The target is a bacterial DUF4258 domain-containing protein: MKKEIIYTTHLQLRIKLRDIPYKLPQKICEEAEERYFDSKTNYSVAVDNIYYKGKIREMVVVYQETIDKIEIVTIHPLKIDEKLSKIKNRRWIKK

The starting binder is a nanobody: EVQLLESGGGEVQPGGSLRLSCAASGFTAPIIASSWYRQAPGKQREWVSTIQYGGDTFYAESVKGRFTISRDNAKNTLYLQMSSLRAEDTAVYYCATSTLVRLSPGGYEFKIYWGQGTLVTVKP

Residues are numbered sequentially along each chain, not by an antibody scheme. All structures and effects on binding here are a computational model's plausible estimates rather than measurements.

The site spans strands and loops of the target. On one side, its Phe37 and Ile93 meet binder Trp47 and Phe58, while its Asn42 hydrogen-bonds to binder Tyr37. On the other, the target stretch from Gln64 to Glu71 meets all three binding loops: Pro30 and Ile32 in CDR1, Tyr53 in CDR2, and Leu100, Tyr108 and Phe110 in CDR3. The starting binder serves as the current lead.

Trial 1 changes proline 30 to tyrosine and phenylalanine 58 to isoleucine. With this pair included, the binder is predicted to fall far short of the current lead. Pro30 rested on target Thr66, and Phe58 on target Phe37, Ile93 and Lys95. The variant cannot be placed reliably, and either mutation could be responsible.

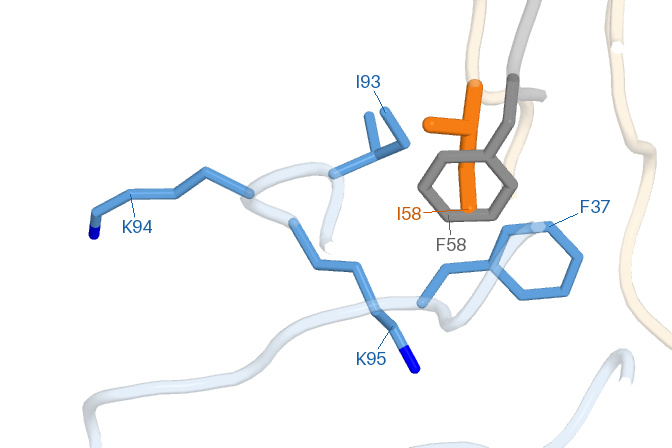
Phenylalanine 58 (old side chain, gray) to isoleucine (new, orange) is shown with target Phe37, Ile93 and Lys95 (blue). These views use one predicted model apiece and draw its polar contacts as dashes; the discussion ignores those that don't recur across predictions.

Trial 2 changes proline 30 to isoleucine and isoleucine 32 to leucine. In silico, affinity declines sharply. The original residues lay against target Thr66 and Gln64, and no dependable binding geometry remains. CDR1 may need proline's rigidity, isoleucine's branching, or both.

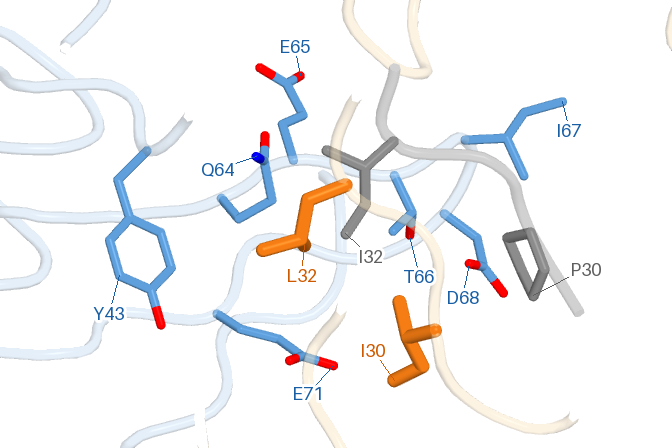
Proline 30 to isoleucine and isoleucine 32 to leucine, with target Gln64 and Thr66.

Trial 3 changes alanine 33 to leucine in CDR1. Predicted binding strength is higher than for the current lead. Alanine made no lasting contact, whereas leucine reaches target Asn42, probably filling space at the interface. This variant becomes the current lead.

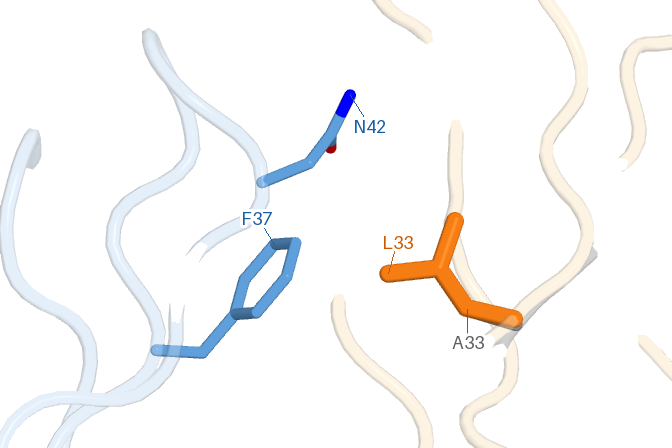
Alanine 33 to leucine, with target Phe37 and Asn42.

Trial 4 changes leucine 33 to glutamine, phenylalanine 58 to isoleucine and phenylalanine 110 to leucine. Modelled recognition of the target is poorer. The binder sits differently, with these positions leaving target Asn42, Phe37 and Gln64 for a patch around target Pro21, Tyr22 and Ile50 to Tyr52. The new contacts apparently do not make up for the old.

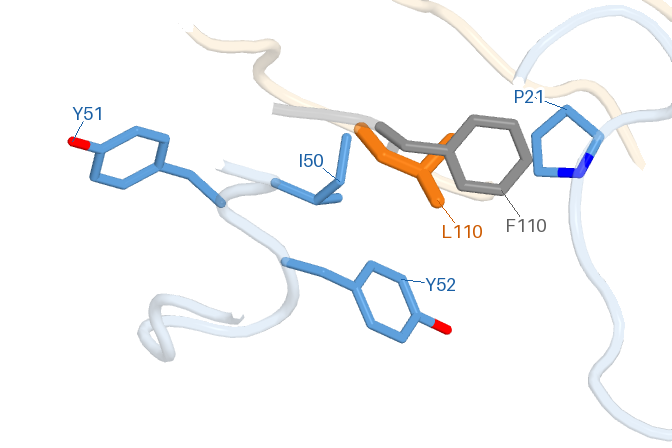
Phenylalanine 110 to leucine, with the earlier binder overlaid on the variant near target Pro21, Ile50 and Tyr52.

Trial 5 changes isoleucine 31 to valine, leucine 33 to serine and phenylalanine 110 to proline. The computed interaction gains strength, and all three mutations carry forward. Position 31 still grazes target Glu65 and Thr66, position 110 still meets target Gln64, and serine gives up leucine's contact with target Asn42. These contacts do not explain the gain.

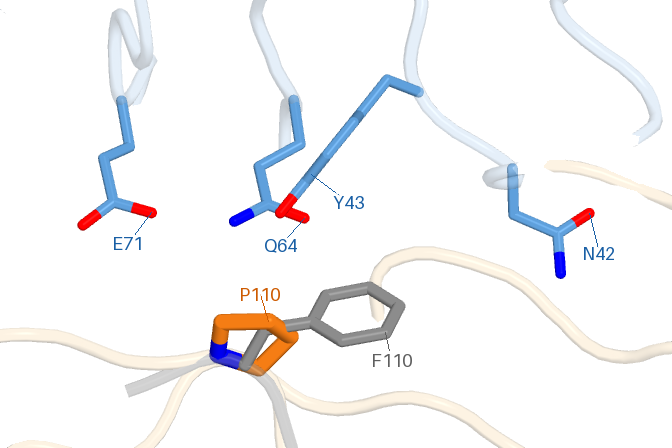
Phenylalanine 110 to proline, with target Gln64 and Glu71.

Trial 6 changes proline 30 to alanine and phenylalanine 58 to leucine. A binder carrying both is expected to underperform the current lead badly. No convincing complex forms. Alanine may loosen the loop beside target Thr66, and leucine lacks the flat ring that lay against target Phe37.

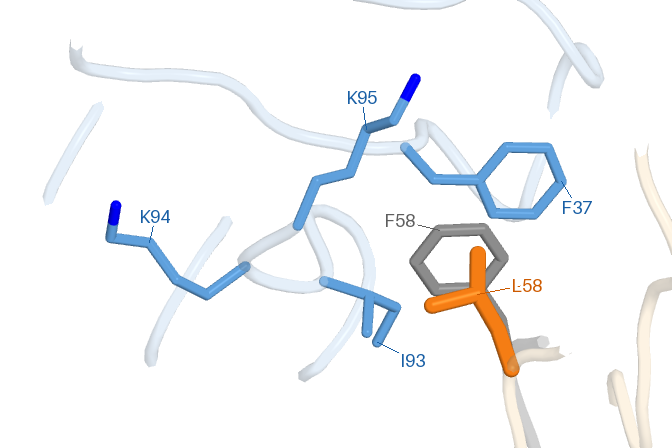
Phenylalanine 58 to leucine, with target Phe37, Ile93 and Lys95.

Trial 7 changes valine 31 to proline in CDR1, with valine 101 to proline and isoleucine 112 to aspartate in CDR3. Computed affinity drops steeply. None of the replaced residues engaged the target closely, yet the binder's position becomes uncertain. Altered loop shapes are a plausible cause, since proline restricts the backbone.

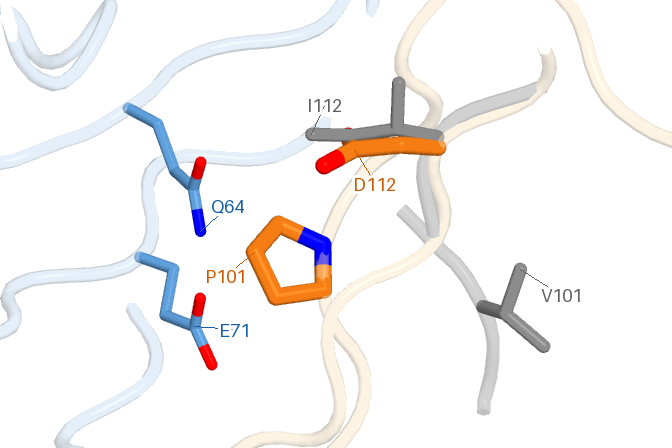
Valine 101 to proline and isoleucine 112 to aspartate, overlaid near target Gln64 and Glu71.

Trial 8 changes isoleucine 32 to leucine and phenylalanine 58 to isoleucine. Predicted binding strength is much lower. Their former packing on target Gln64 and around target Phe37 gives way to an uncertain arrangement. Both replacements are hydrophobic, suggesting that shape matters at one or both positions.

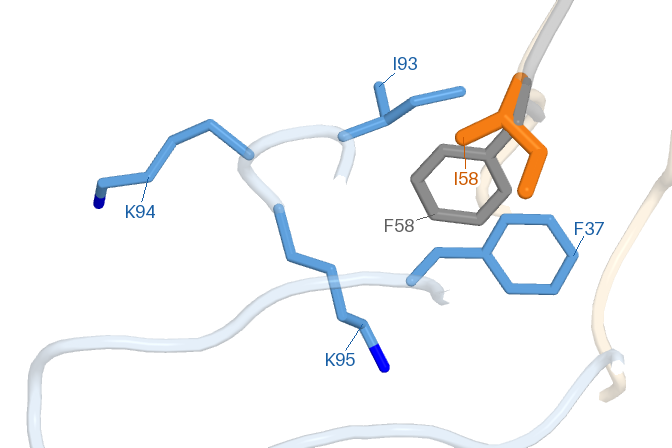
Phenylalanine 58 to isoleucine, overlaid near target Phe37, Ile93 and Lys95.

Trial 9 changes isoleucine 32 to proline, serine 35 to tyrosine and aspartate 56 to proline. Modelled recognition is far poorer. In CDR1, Pro32 adds contact with target Thr66, and Tyr35 presses on target Asn42, which serine only brushed. However, CDR2 position 56 leaves target Lys95, and binder Tyr108 and Pro110 lose their packing on target Lys69 and Gln64. Local gains may come at CDR3's expense.

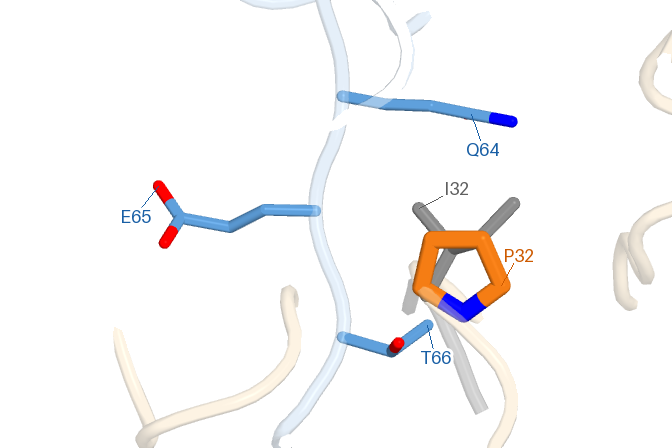
Isoleucine 32 to proline, with target Gln64, Glu65 and Thr66.

Trial 10 changes glycine 107 to arginine and tyrosine 108 to valine in CDR3. The predicted interaction strengthens, making this the current lead. Valine keeps tyrosine's contacts with target Ile6 and Lys69 and adds Glu71, while Arg107 finds no steady partner. Binder Arg102 gains a salt bridge to target Glu4. This adjustment may outweigh that arginine's approach to positive target Lys69 and binder Pro110's loosened contact with target Gln64, though neither mutation can be credited alone.

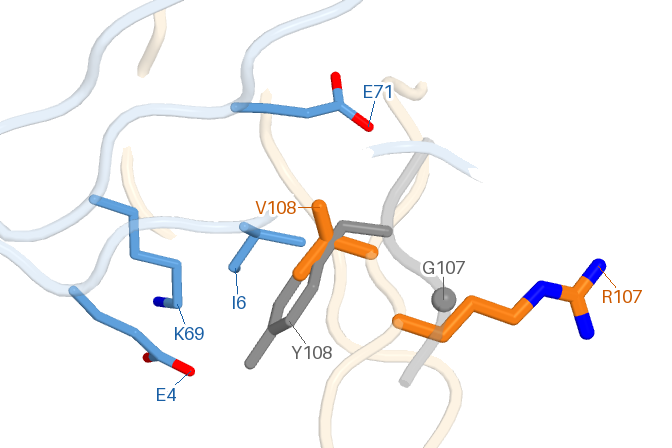
Glycine 107 to arginine and tyrosine 108 to valine, with target Glu4, Ile6, Lys69 and Glu71.

Trial 11 changes serine 35 to glutamate, phenylalanine 58 to glutamine and proline 110 to tyrosine. With these included, the binder is predicted to trail the current lead by a wide margin. It finds no reliable placement. Added charge near target Asn42, lost aromatic packing on target Phe37 and bulk near target Gln64 could each contribute.

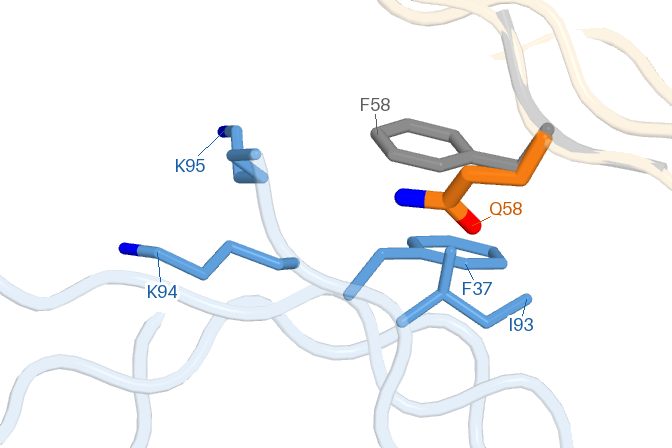
Phenylalanine 58 to glutamine, overlaid near target Phe37, Ile93 and Lys95.

Trial 12 changes tyrosine 53 to lysine. In silico, affinity falls sharply. Tyrosine hydrogen-bonded to target Lys3 and Glu65 and lay along target Glu65 to Ile67, whereas the variant has no well-defined position. A flexible, charged chain apparently cannot replace the ring and its hydroxyl.

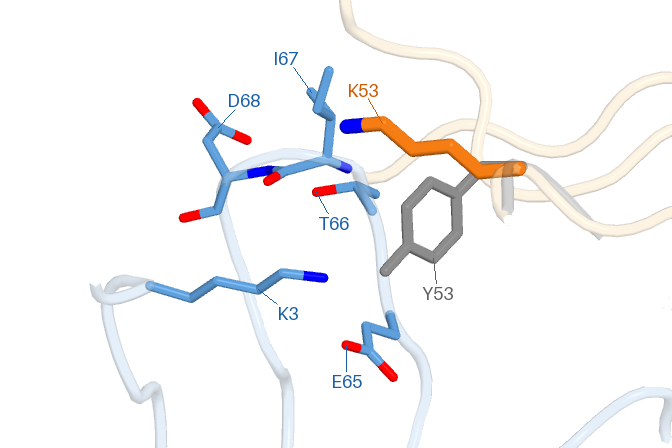
Tyrosine 53 to lysine, overlaid near target Lys3, Glu65, Thr66 and Ile67.

Trial 13 changes proline 30 to leucine, tyrosine 53 to threonine and leucine 100 to isoleucine. Computed binding strength is far lower. Leu30 adds contact with target Lys69, but Ile100 loses it, and Thr53 lacks tyrosine's hydrogen bonds. CDR3 also releases target Glu4 and Ile6, so the cost is probably shared.

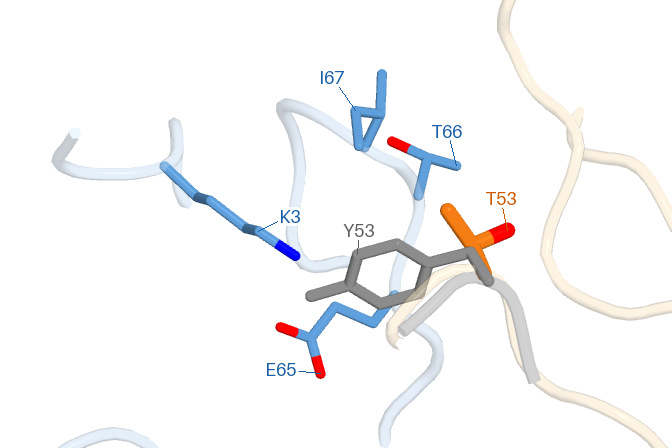
Tyrosine 53 to threonine, with target Lys3, Glu65, Thr66 and Ile67.

Trial 14 changes threonine 50 to tyrosine in CDR2. Predicted recognition is much poorer. Threonine sat against target Phe37 and hydrogen-bonded to target Asn42. No trustworthy complex emerges with tyrosine, whose ring is probably too large for that space.

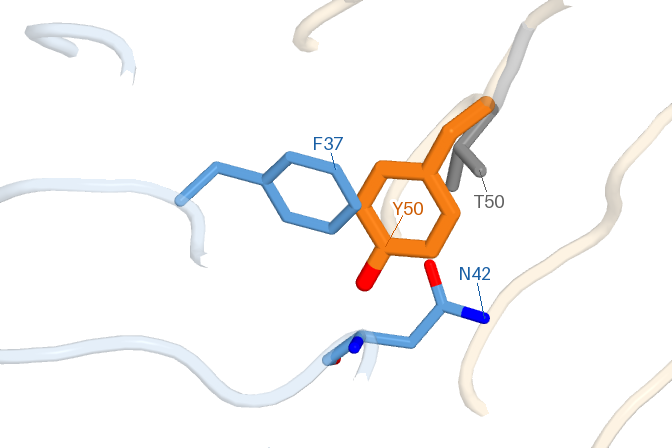
Threonine 50 to tyrosine, overlaid near target Phe37 and Asn42.

Trial 15 changes valine 31 to proline and, in CDR3, lysine 111 to leucine. The modelled interaction loses much of its strength. Val31 only skimmed the target and Lys111 had no stable partner, so contacts do not explain why the geometry becomes uncertain. Proline 31 is suspect, as in trial 7, but is not tested alone.

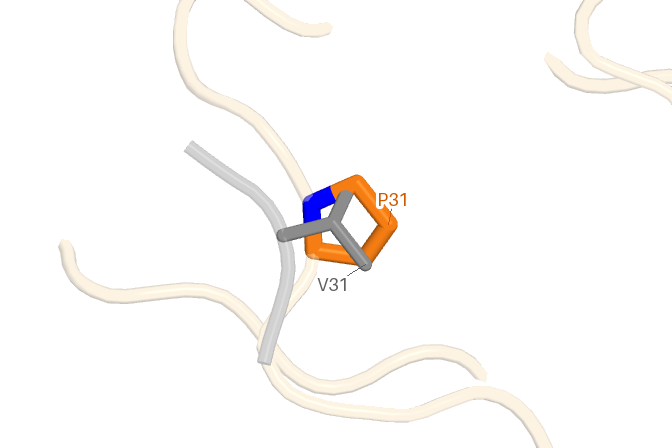
Valine 31 to proline, with no target residue near enough to draw.

Trial 16 changes isoleucine 32 to methionine, serine 35 to aspartate and arginine 102 to serine. With all three present, the binder is expected to bind far more weakly. It cannot be positioned with confidence. Serine cannot keep the salt bridge to target Glu4, and the other mutations may disturb the fit at target Gln64 and Asn42.

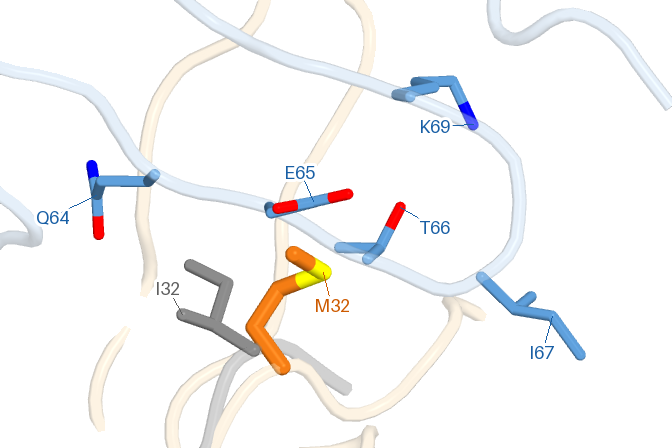
Isoleucine 32 to methionine, overlaid near target Gln64, Glu65 and Thr66.

Trial 17 changes proline 30 to leucine, tyrosine 59 to glutamine and proline 110 to alanine. Computed affinity declines greatly. Pro30 rested on target Thr66, while Tyr59 in CDR2 brushed target Ile93 and Pro110 brushed target Gln64 and Glu71. No clear placement survives, perhaps because removing two prolines loosens the loops.

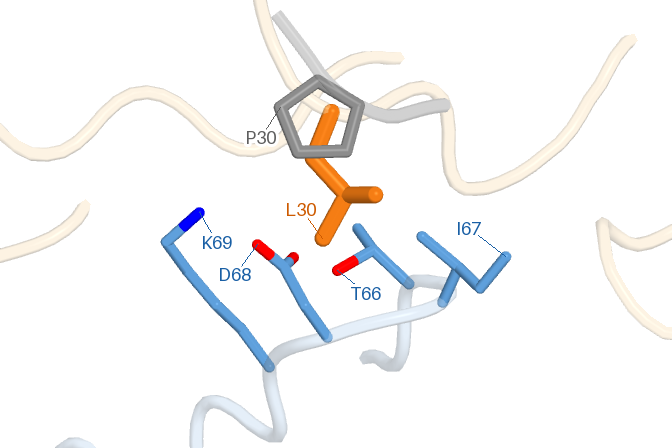
Proline 30 to leucine, overlaid near target Thr66 to Lys69.

The best design overall comes from trial 10. It differs from the start by Val31, Ser33, Arg107, Val108 and Pro110, and is predicted to bind far better, with a confidently modelled interface: EVQLLESGGGEVQPGGSLRLSCAASGFTAPVISSSWYRQAPGKQREWVSTIQYGGDTFYAESVKGRFTISRDNAKNTLYLQMSSLRAEDTAVYYCATSTLVRLSPGRVEPKIYWGQGTLVTVKP

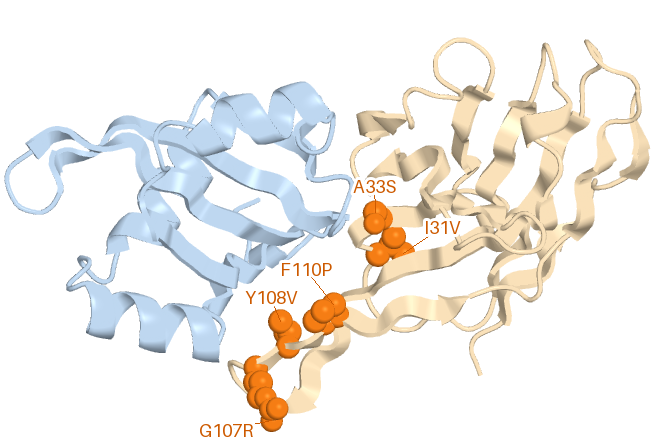
The final complex shows the target in pale blue, the binder in pale orange and side chains that differ from the start as orange spheres.

Against this target, the predictions favor aromatic packing supported by polar contacts. The clearest evidence lies in CDR2: a small hydrogen-bonding Thr50 beside target Phe37 and Asn42, and Tyr53 against target Lys3 and Glu65 to Ile67. Binder Trp47 and Phe58 cover target Phe37 and Ile93, while binder Pro30 and Ile32 fit target Thr66 and Gln64. Every variant altering positions 30, 32 or 58 fares worse, although always with multiple mutations.

In CDR3, the favored design sets aliphatic Leu100 and Val108 against target Lys69 and Glu71. Binder Asp56, Glu61 and Arg102 form salt bridges with target Lys95, Arg90 and Glu4, respectively, and binder Tyr37 and Gln52 add hydrogen bonds. The predictions argue against a bulky ring at binder position 50 and lysine at 53 and, more tentatively, against losing the ring at 58 or introducing proline at 31.